The starting design was a 122-residue nanobody (VHH) directed against a PEGA domain-containing protein from Brevundimonas, and it could not be placed on that target with any confidence. All structures and binding outcomes described here were predicted by computation, and none came from an assay.

Target sequence: MIVVYDQQGRIQYTVDDPYPPELEETYSALEAEQADFNYHDEPQADVIGCYVDMVGRVVTPRPEMDVAVTGATLSNLPAGATVAVDSVFVVEDAPLAVTLEAVDAGAYSVRVSKWPYLDFETTMELTP

Starting nanobody sequence: QVQLAESGGGLVQAGGSLRLSCAASGRDSNIDQHGWFRQAPGKERDFVAGINPILRIKYYADSVKGRFTITRDNYKNTLYLQMDSLKPEDTAVYYCKGGEQYSGGGEDYDVWGQGTLVTVSS

Predicted starting complex, target first:
């Protein structure tokens, strides 16, 4: 298959075998003209949950975060992560640990995002 | 043209307190100030505290938890950082961050203040 990806290694789409032989000629021209268009032939069929490591241009599984949750504190965050509460982004460029407080006590859905990691998701009980 | 202006920095002894203020100025005061950051000499800018007034969520870097309190006065359009039990490692230039309020939600454009220096002596 062919994998097509951007400058950050985000896979945009794939082209399954068999494909027209002239397609590689077209894609080579696009790659030369557009910085955000990259491709290569990938022998593995299953690239779900993957990204392209731009150092070596290698299809690589997206890593899992090792986030720890202790009470209202998220720790071991990837540097520069985004933390979202109830699908609203509340922290950008997160430090290694963040403590959350809520004026309205209750359960909140929390998601941590950092490319190329898979998202970390949890439910946290927050208080004032 | 709108600018964020931090104030309240200065020299303080360890264990002391300061209150930082961040006000929007200019013809358009639609900036939603929501965060404090700091930068020590030779270091990258670090997150300190943030607030989401819609969700009523506050969030703090672990290093300031229990010592710093973020608040926002929506009538004065001013963001505050109350800093208690200050330590020498809190010495930094403190920056206020906001987003320009634009249709569609989320931050379309980041706005930063020019910073206020906090020096904590031992």
């Amino acid at each position: 298959m062919i994998v097509v990806y951007d400058q950050q290694g985000r896979i945009q789409y794939t082209v399954d075998d068999p494909y027209p032989p002239e397609l590689e000629e077209t894609y080579s021209a696009l790659e030369a003209e557009q910085a955000d268009f990259n491709y290569h032939d990938e022998p593995q069929a299953d690239v779900i949950g993957c990204y392209v490591d731009m150092v070596g241009r290698v299809v690589t599984p997206r890593p899992e975060m090792d986030v720890a949750v202790t009470g209202a504190t998220l720790s071991n965050l990837p540097a520069g992560a985004t933390v979202a509460v109830d699908s609203v982004f509340v922290v950008e460029d997160a430090p290694l640990a963040v403590t959350l407080e809520a004026v309205d006590a209750g359960a909140y859905s929390v998601r941590v995002s950092k490319w190329p990691y898979l998202d970390f998701e949890t439910t946290m009980e927050l208080t004032p | 043209q709108v600018q964020l202006a931090e104030s309240g920095g200065g020299l303080v002894q360890a264990g002391g307190s300061l209150r930082l203020s961040c006000a929007a100025s200019g013809r358009d005061s639609n900036i939603d100030q929501h965060g404090w950051f700091r930068q020590a000499p030779g270091k990258e800018r670090d997150f300190v505290a943030g607030i989401n007034p819609i969700l009523r969520i506050k969030y703090y870097a672990d290093s300031v938890k229990g010592r710093f309190t973020i608040t926002r006065d929506n009538y004065k359009n001013t963001l505050y950082l109350q800093m208690d039990s200050l330590k020498p490692e809190d010495t930094a230039v403190y920056y206020c961050k906001g987003g320009e309020q634009y249709s569609g939600g989320g931050e379309d454009y980041d706005v930063w203040g020019q910073g206020t220096l906090v020096t904590v002596s031992s």

Residues were numbered sequentially along each chain, without an antibody numbering scheme. All edits were in the nanobody, and each design was made from the parent sequence, meaning the best one up to that point.

## Design 1: positions 52 and 57

Changing asparagine 52 to phenylalanine and isoleucine 57 to tyrosine was expected to reduce affinity. Both edits put aromatic rings into CDR2, the second of the three binding loops. With no reliable pose before or after, contacts could not explain the loss.

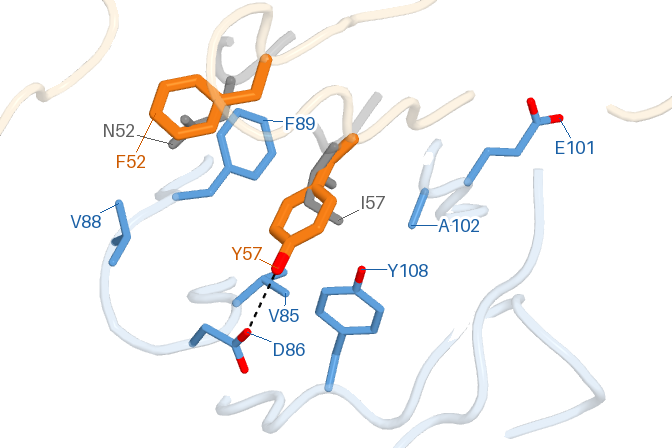
Asparagine 52 to phenylalanine and isoleucine 57 to tyrosine, with old side chains gray, new ones orange, and target residues including Val88, Phe89 and Tyr108 blue. In every panel, a dashed line is a polar contact in that particular model; only those that persist from model to model count as bonds in the text.

## Design 2: positions 56 and 57

Arginine 56 to tyrosine, combined with isoleucine 57 to tryptophan, was also expected to reduce affinity. CDR2 lost a positive charge and gained two bulky rings, but its placement remained uncertain, and the edits were dropped.

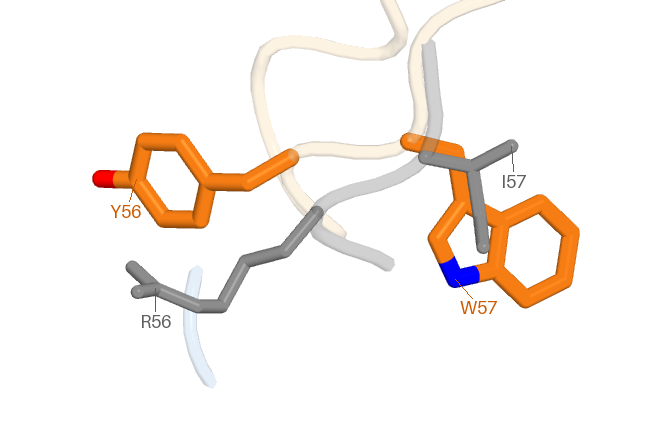
Arginine 56 to tyrosine and isoleucine 57 to tryptophan, with the old binder laid onto the new pose and no target residue close enough to draw.

## Design 3: positions 56 and 57

Pairing arginine 56 to tyrosine with isoleucine 57 to valine lowered the expected affinity. Valine closely resembles isoleucine, which cast some suspicion on the edit at 56, although neither edit was isolated and no dependable pose emerged.

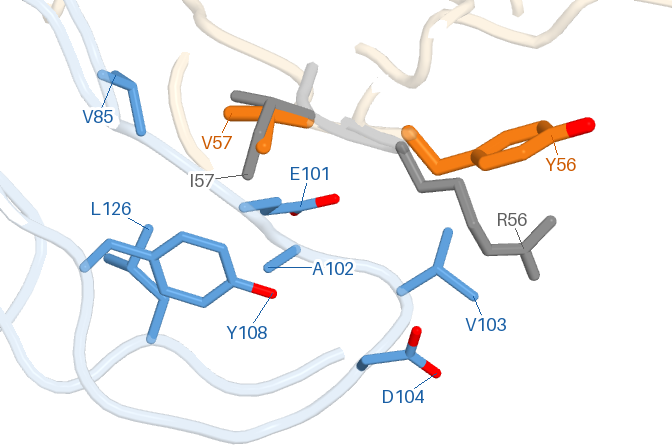
Arginine 56 to tyrosine and isoleucine 57 to valine, shown with target Ala102, Val103, Asp104 and Tyr108.

## Design 4: position 59

The single edit of tyrosine 59 to glutamate was expected to reduce affinity. It exchanged an aromatic ring in CDR2 for a carboxylate, which is costly to bury, but the pose was too uncertain to establish a cause. The starting design remained the parent sequence.

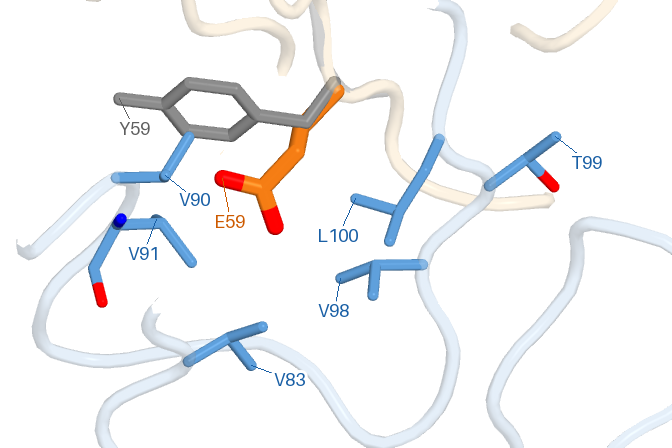
Tyrosine 59 to glutamate, shown with target Val83, Val91, Val98 and Leu100.

## Design 5: positions 55 and 104

Together, leucine 55 to lysine in CDR2 and glycine 104 to leucine in CDR3 were expected to enhance affinity. The nanobody now took a defined pose, with Lys55 lying against target Asp86 and Val88 and forming a salt bridge to the aspartate. Lysine can suit such a mixed site because its charged tip sits on a long hydrocarbon stem.

Binder Leu104 made no lasting target contact, although replacing a flexible glycine could have restricted the loop. The two contributions could not be separated, and both edits were carried forward.

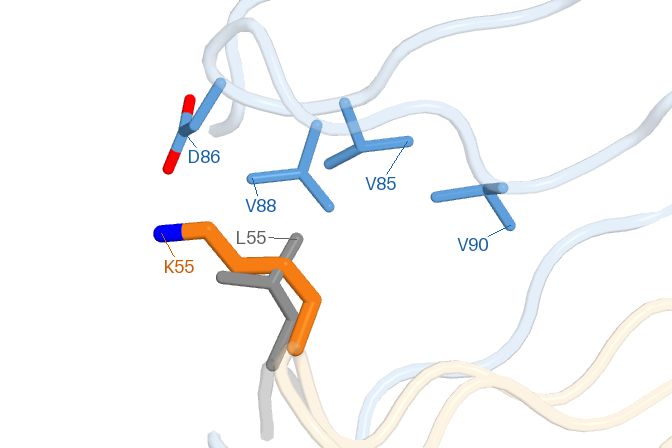
Leucine 55 to lysine, shown with target Val85, Asp86, Val88 and Val90.

## Design 6: position 52

Asparagine 52 to leucine was expected to reduce affinity sharply. In the parent sequence, this CDR2 asparagine hydrogen-bonded to the backbone of target Phe89 and rested against target Val90. Leucine is similar in size but has no side-chain amide, and the defined pose disappeared. The target's backbone probably needed a polar partner here, and binder Asn52 was retained.

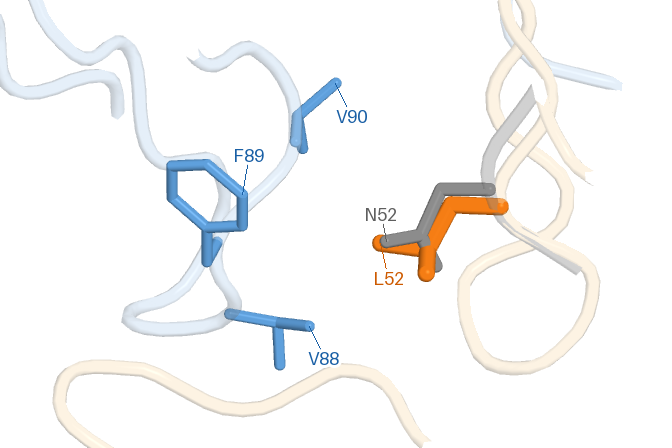
Asparagine 52 to leucine, shown with target Val88, Phe89 and Val90.

## Design 7: position 57

A large reduction in affinity was expected from isoleucine 57 to tyrosine. Binder Ile57 had nestled among target Val85, Val90, Ala102 and Tyr108, whereas the edited nanobody could not be placed reliably. Tyrosine's long, rigid ring and hydroxyl may have fitted poorly in this mostly nonpolar patch.

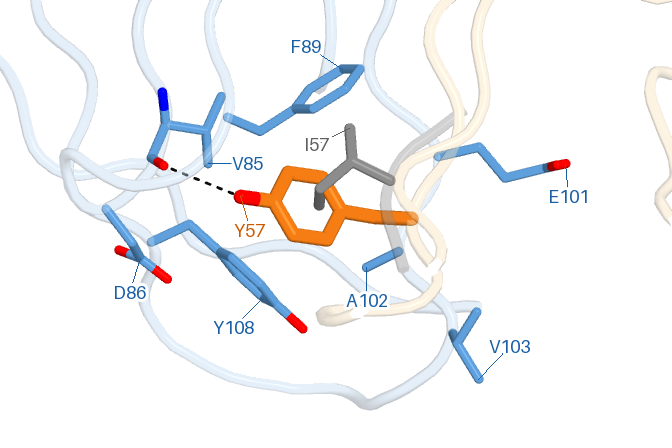
Isoleucine 57 to tyrosine, shown with target Val85, Phe89, Ala102 and Tyr108.

## Design 8: positions 58 and 97

Lysine 58 to arginine with lysine 97 to histidine was expected to leave affinity essentially unchanged. In CDR2, Arg58 kept the backbone-to-backbone hydrogen bond with target Glu101 and added a salt bridge to it. In CDR3, neither residue at 97 held a steady target contact. The new salt bridge may have gained little in competition with water, or the histidine may have offset it. Neither edit was kept.

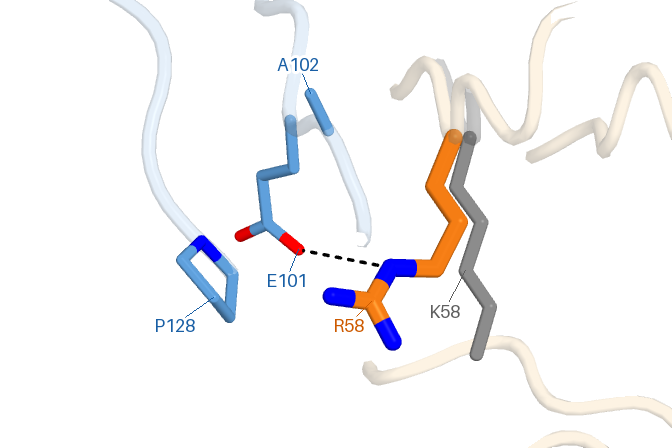
Lysine 58 to arginine, shown with target Glu101, Ala102 and Pro128.

## Design 9: position 97

Changing lysine 97 to alanine was expected to reduce affinity greatly. The pose became uncertain even though binder Lys97 had not consistently touched the target, so direct contacts did not explain the result. Since histidine had been tolerated in design 8, a side chain larger than alanine may have helped support CDR3.

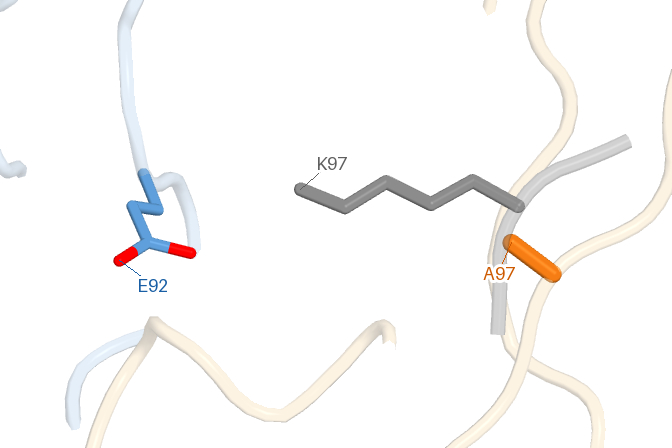
Lysine 97 to alanine, shown with target Glu92.

## Design 10: positions 52 and 56

With asparagine 52 to leucine and arginine 56 to tyrosine, expected affinity fell steeply. Binder Arg56 had lain against target Val103, hydrogen-bonded to it through the backbone, and formed a salt bridge with target Asp104. The edits removed that positive charge along with the amide that bonded to target Phe89, and no reliable pose remained. Leu52 alone had already caused a large predicted loss, so the cost of Tyr56 was unresolved.

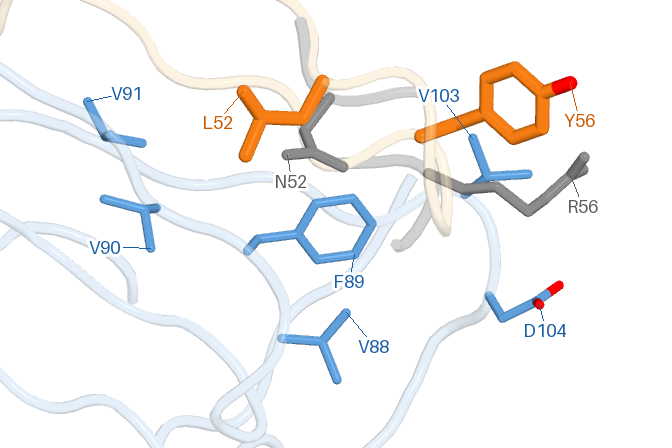
Asparagine 52 to leucine and arginine 56 to tyrosine, shown with target Phe89, Val90, Val103 and Asp104.

## Design 11: position 108

Aspartate 108 to glutamate, in CDR3, was expected to reduce affinity. Binder Asp108 had sat near target Glu92, another negative charge. A longer acidic side chain might have worsened the repulsion, but the new pose was too uncertain to show this. The parent sequence stayed as it was.

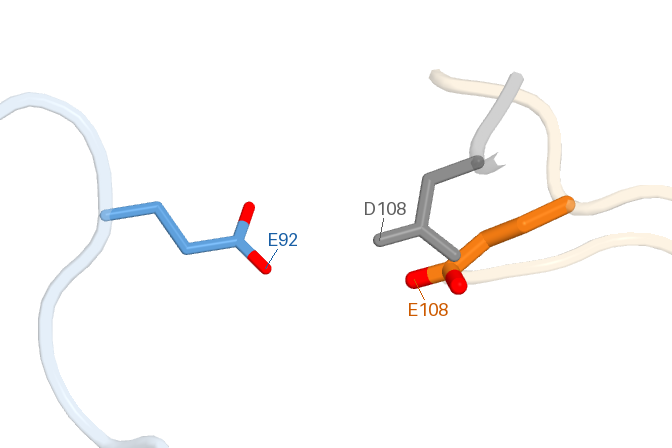
Aspartate 108 to glutamate, shown with target Glu92.

## Design 12: positions 31 and 57

Isoleucine 31 to leucine and isoleucine 57 to leucine were jointly expected to reduce affinity severely. Ile31 in CDR1 had no persistent target contact, while Ile57 had engaged target Val85, Val90, Ala102 and Tyr108. Leucine keeps the size and hydrophobicity but branches farther from the backbone. The loss of a defined pose therefore suggested that shape mattered at 57, although an effect through CDR1 could not be excluded.

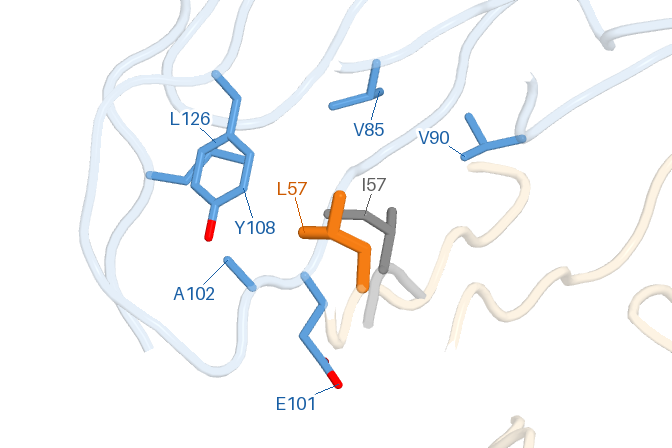
Isoleucine 57 to leucine, shown with target Val85, Val90, Ala102 and Tyr108.

## Design 13: position 55

Lysine 55 to isoleucine was expected to enhance affinity. The edit gave up the salt bridge to target Asp86, kept contact with target Val88, and added contacts with target Val85 and Val90. Fitting against these valines apparently outweighed the charge pair. Hydrophobicity alone may not have sufficed, since the starting design had leucine here and no defined pose, although it also differed at position 104. Ile55 entered the parent sequence.

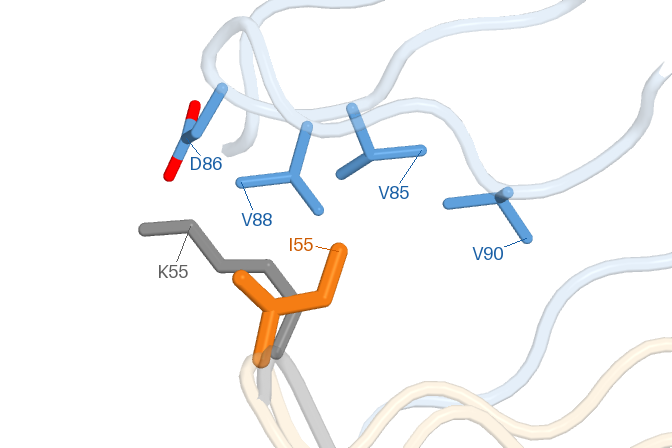
Lysine 55 to isoleucine, shown with target Val85, Asp86, Val88 and Val90.

## Design 14: positions 59 and 101

Tyrosine 59 to methionine, together with glutamine 101 to tyrosine, was expected to enhance affinity greatly. Binder Tyr59 had touched target Val90 and Val91 and hydrogen-bonded to the Val90 backbone. Met59 lost that bond but reached a hydrophobic cluster of target Val83, Phe89, Val91, Val98 and Leu100, plausibly because its flexible chain could adapt where a ring could not. In CDR3, Tyr101 leaned on target Val88, whereas Gln101 had lacked a steady partner.

The surrounding interface also shifted. Binder Phe47 gained contact with target Val91, and binder Asn52 now bonded to the backbone of target Val88 and lay against Phe89. Binder Ile57 lost contact with target Val85, and binder Lys65 lost a hydrogen bond to target Thr73. Neither edit could be credited alone, and both were carried forward.

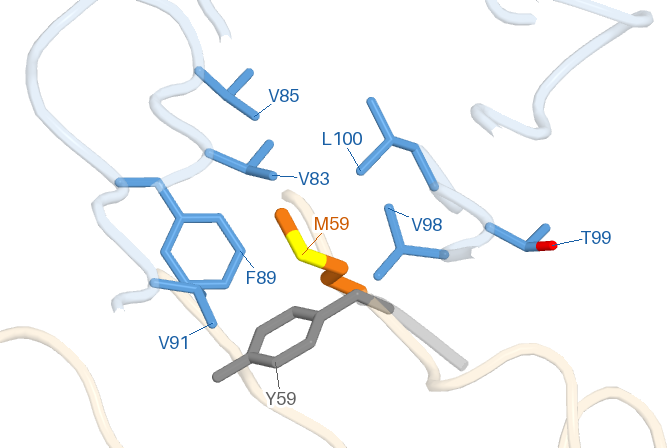
Tyrosine 59 to methionine, shown with target Val83, Phe89, Val91, Val98 and Leu100.

## Design 15: positions 100 and 110

No appreciable change in affinity was expected from glutamate 100 to arginine and aspartate 110 to lysine. Neither CDR3 position engaged the target steadily before or after, which probably explained why two charge reversals mattered so little. The edits were not retained.

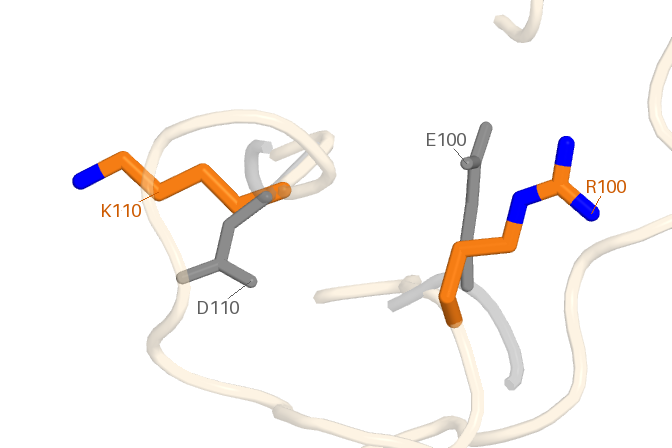
Glutamate 100 to arginine and aspartate 110 to lysine, with no target residue near enough to draw.

## Design 16: positions 51 and 57

Isoleucine 51 to arginine with isoleucine 57 to threonine left expected affinity about the same. Either residue at CDR2 position 51 only grazed target Phe89. Thr57 preserved the isoleucine's contacts with target Phe89, Ala102 and Tyr108, and binder Ile55 gained one with target Asp86. Like isoleucine, threonine branches at its first side-chain carbon, which supported a preference for that shape. Valine shares it, but had been tried in design 3 only alongside Tyr56 and without a defined pose. The parent sequence was kept.

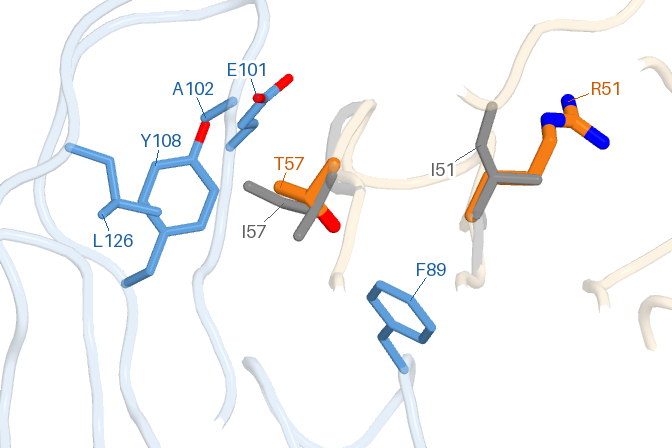
Isoleucine 51 to arginine and isoleucine 57 to threonine, shown with target Phe89, Ala102 and Tyr108.

## Design 17: positions 50 and 56

Glycine 50 to asparagine and arginine 56 to leucine, both in CDR2, were expected to reduce affinity substantially. Leu56 kept the backbone hydrogen bond and packing with target Val103 but lost the salt bridge to target Asp104. Asn50 pressed against target Phe89 and Val91, where glycine had only brushed Phe89. The lost charge pair, a polar amide crowding a hydrophobic surface, or both could have been responsible, and the edits were discarded.

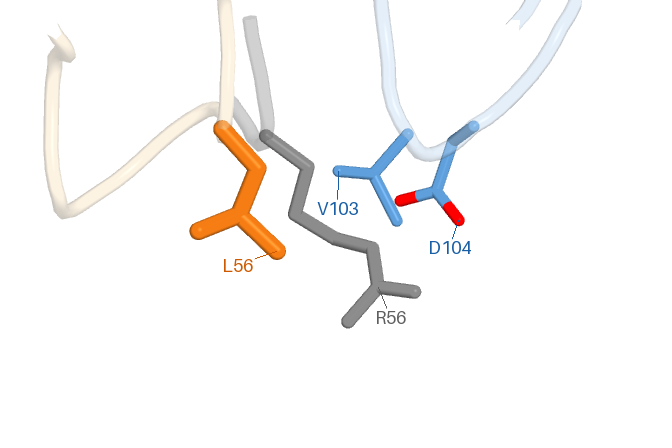
Arginine 56 to leucine, shown with target Val103 and Asp104.

## The best design and the target's preferences

Design 14 was the best overall, with an expected affinity far above that of the start and a moderately confident predicted interface. Its net edits were leucine 55 to isoleucine, tyrosine 59 to methionine, glutamine 101 to tyrosine and glycine 104 to leucine.

Final nanobody sequence: QVQLAESGGGLVQAGGSLRLSCAASGRDSNIDQHGWFRQAPGKERDFVAGINPIIRIKMYADSVKGRFTITRDNYKNTLYLQMDSLKPEDTAVYYCKGGEYYSLGGEDYDVWGQGTLVTVSS

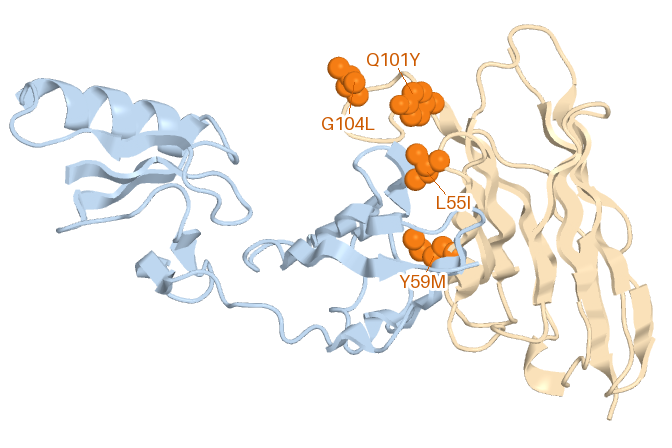
The whole final complex, with the target pale blue, the binder pale orange, and side chains that differ from the start as orange spheres.

The predictions favored an interface carried by CDR2 and the adjoining framework. Binder Arg56, Lys58, Tyr60 and Asp62 formed backbone hydrogen bonds with target Val103, Glu101, Thr99 and Ala97, respectively, in the manner of paired strands. Binder Gln33 bonded to the backbone of target Val90, while binder Phe47 covered target Val91 and Pro95.

Around this arrangement, the favored binder side chains were isoleucine at 55 against the target's valines, a compact branched residue such as isoleucine or threonine at 57, and flexible, nonpolar methionine at 59 together with tyrosine at 101. Polar residues were favored where they had specific partners: asparagine at 52 for the target's backbone and, less certainly, arginine at 56 for target Asp104.

The predictions disfavored leucine at binder position 52, tyrosine at 57, glutamate at 59 or 108, and alanine at 97. Leucine or tryptophan at 57, asparagine at 50 and uncharged replacements at 56 also appeared unfavorable, although only in combined edits. Overall, well-fitted hydrophobic packing and preserved backbone hydrogen bonds seemed to do more for predicted affinity than added charge.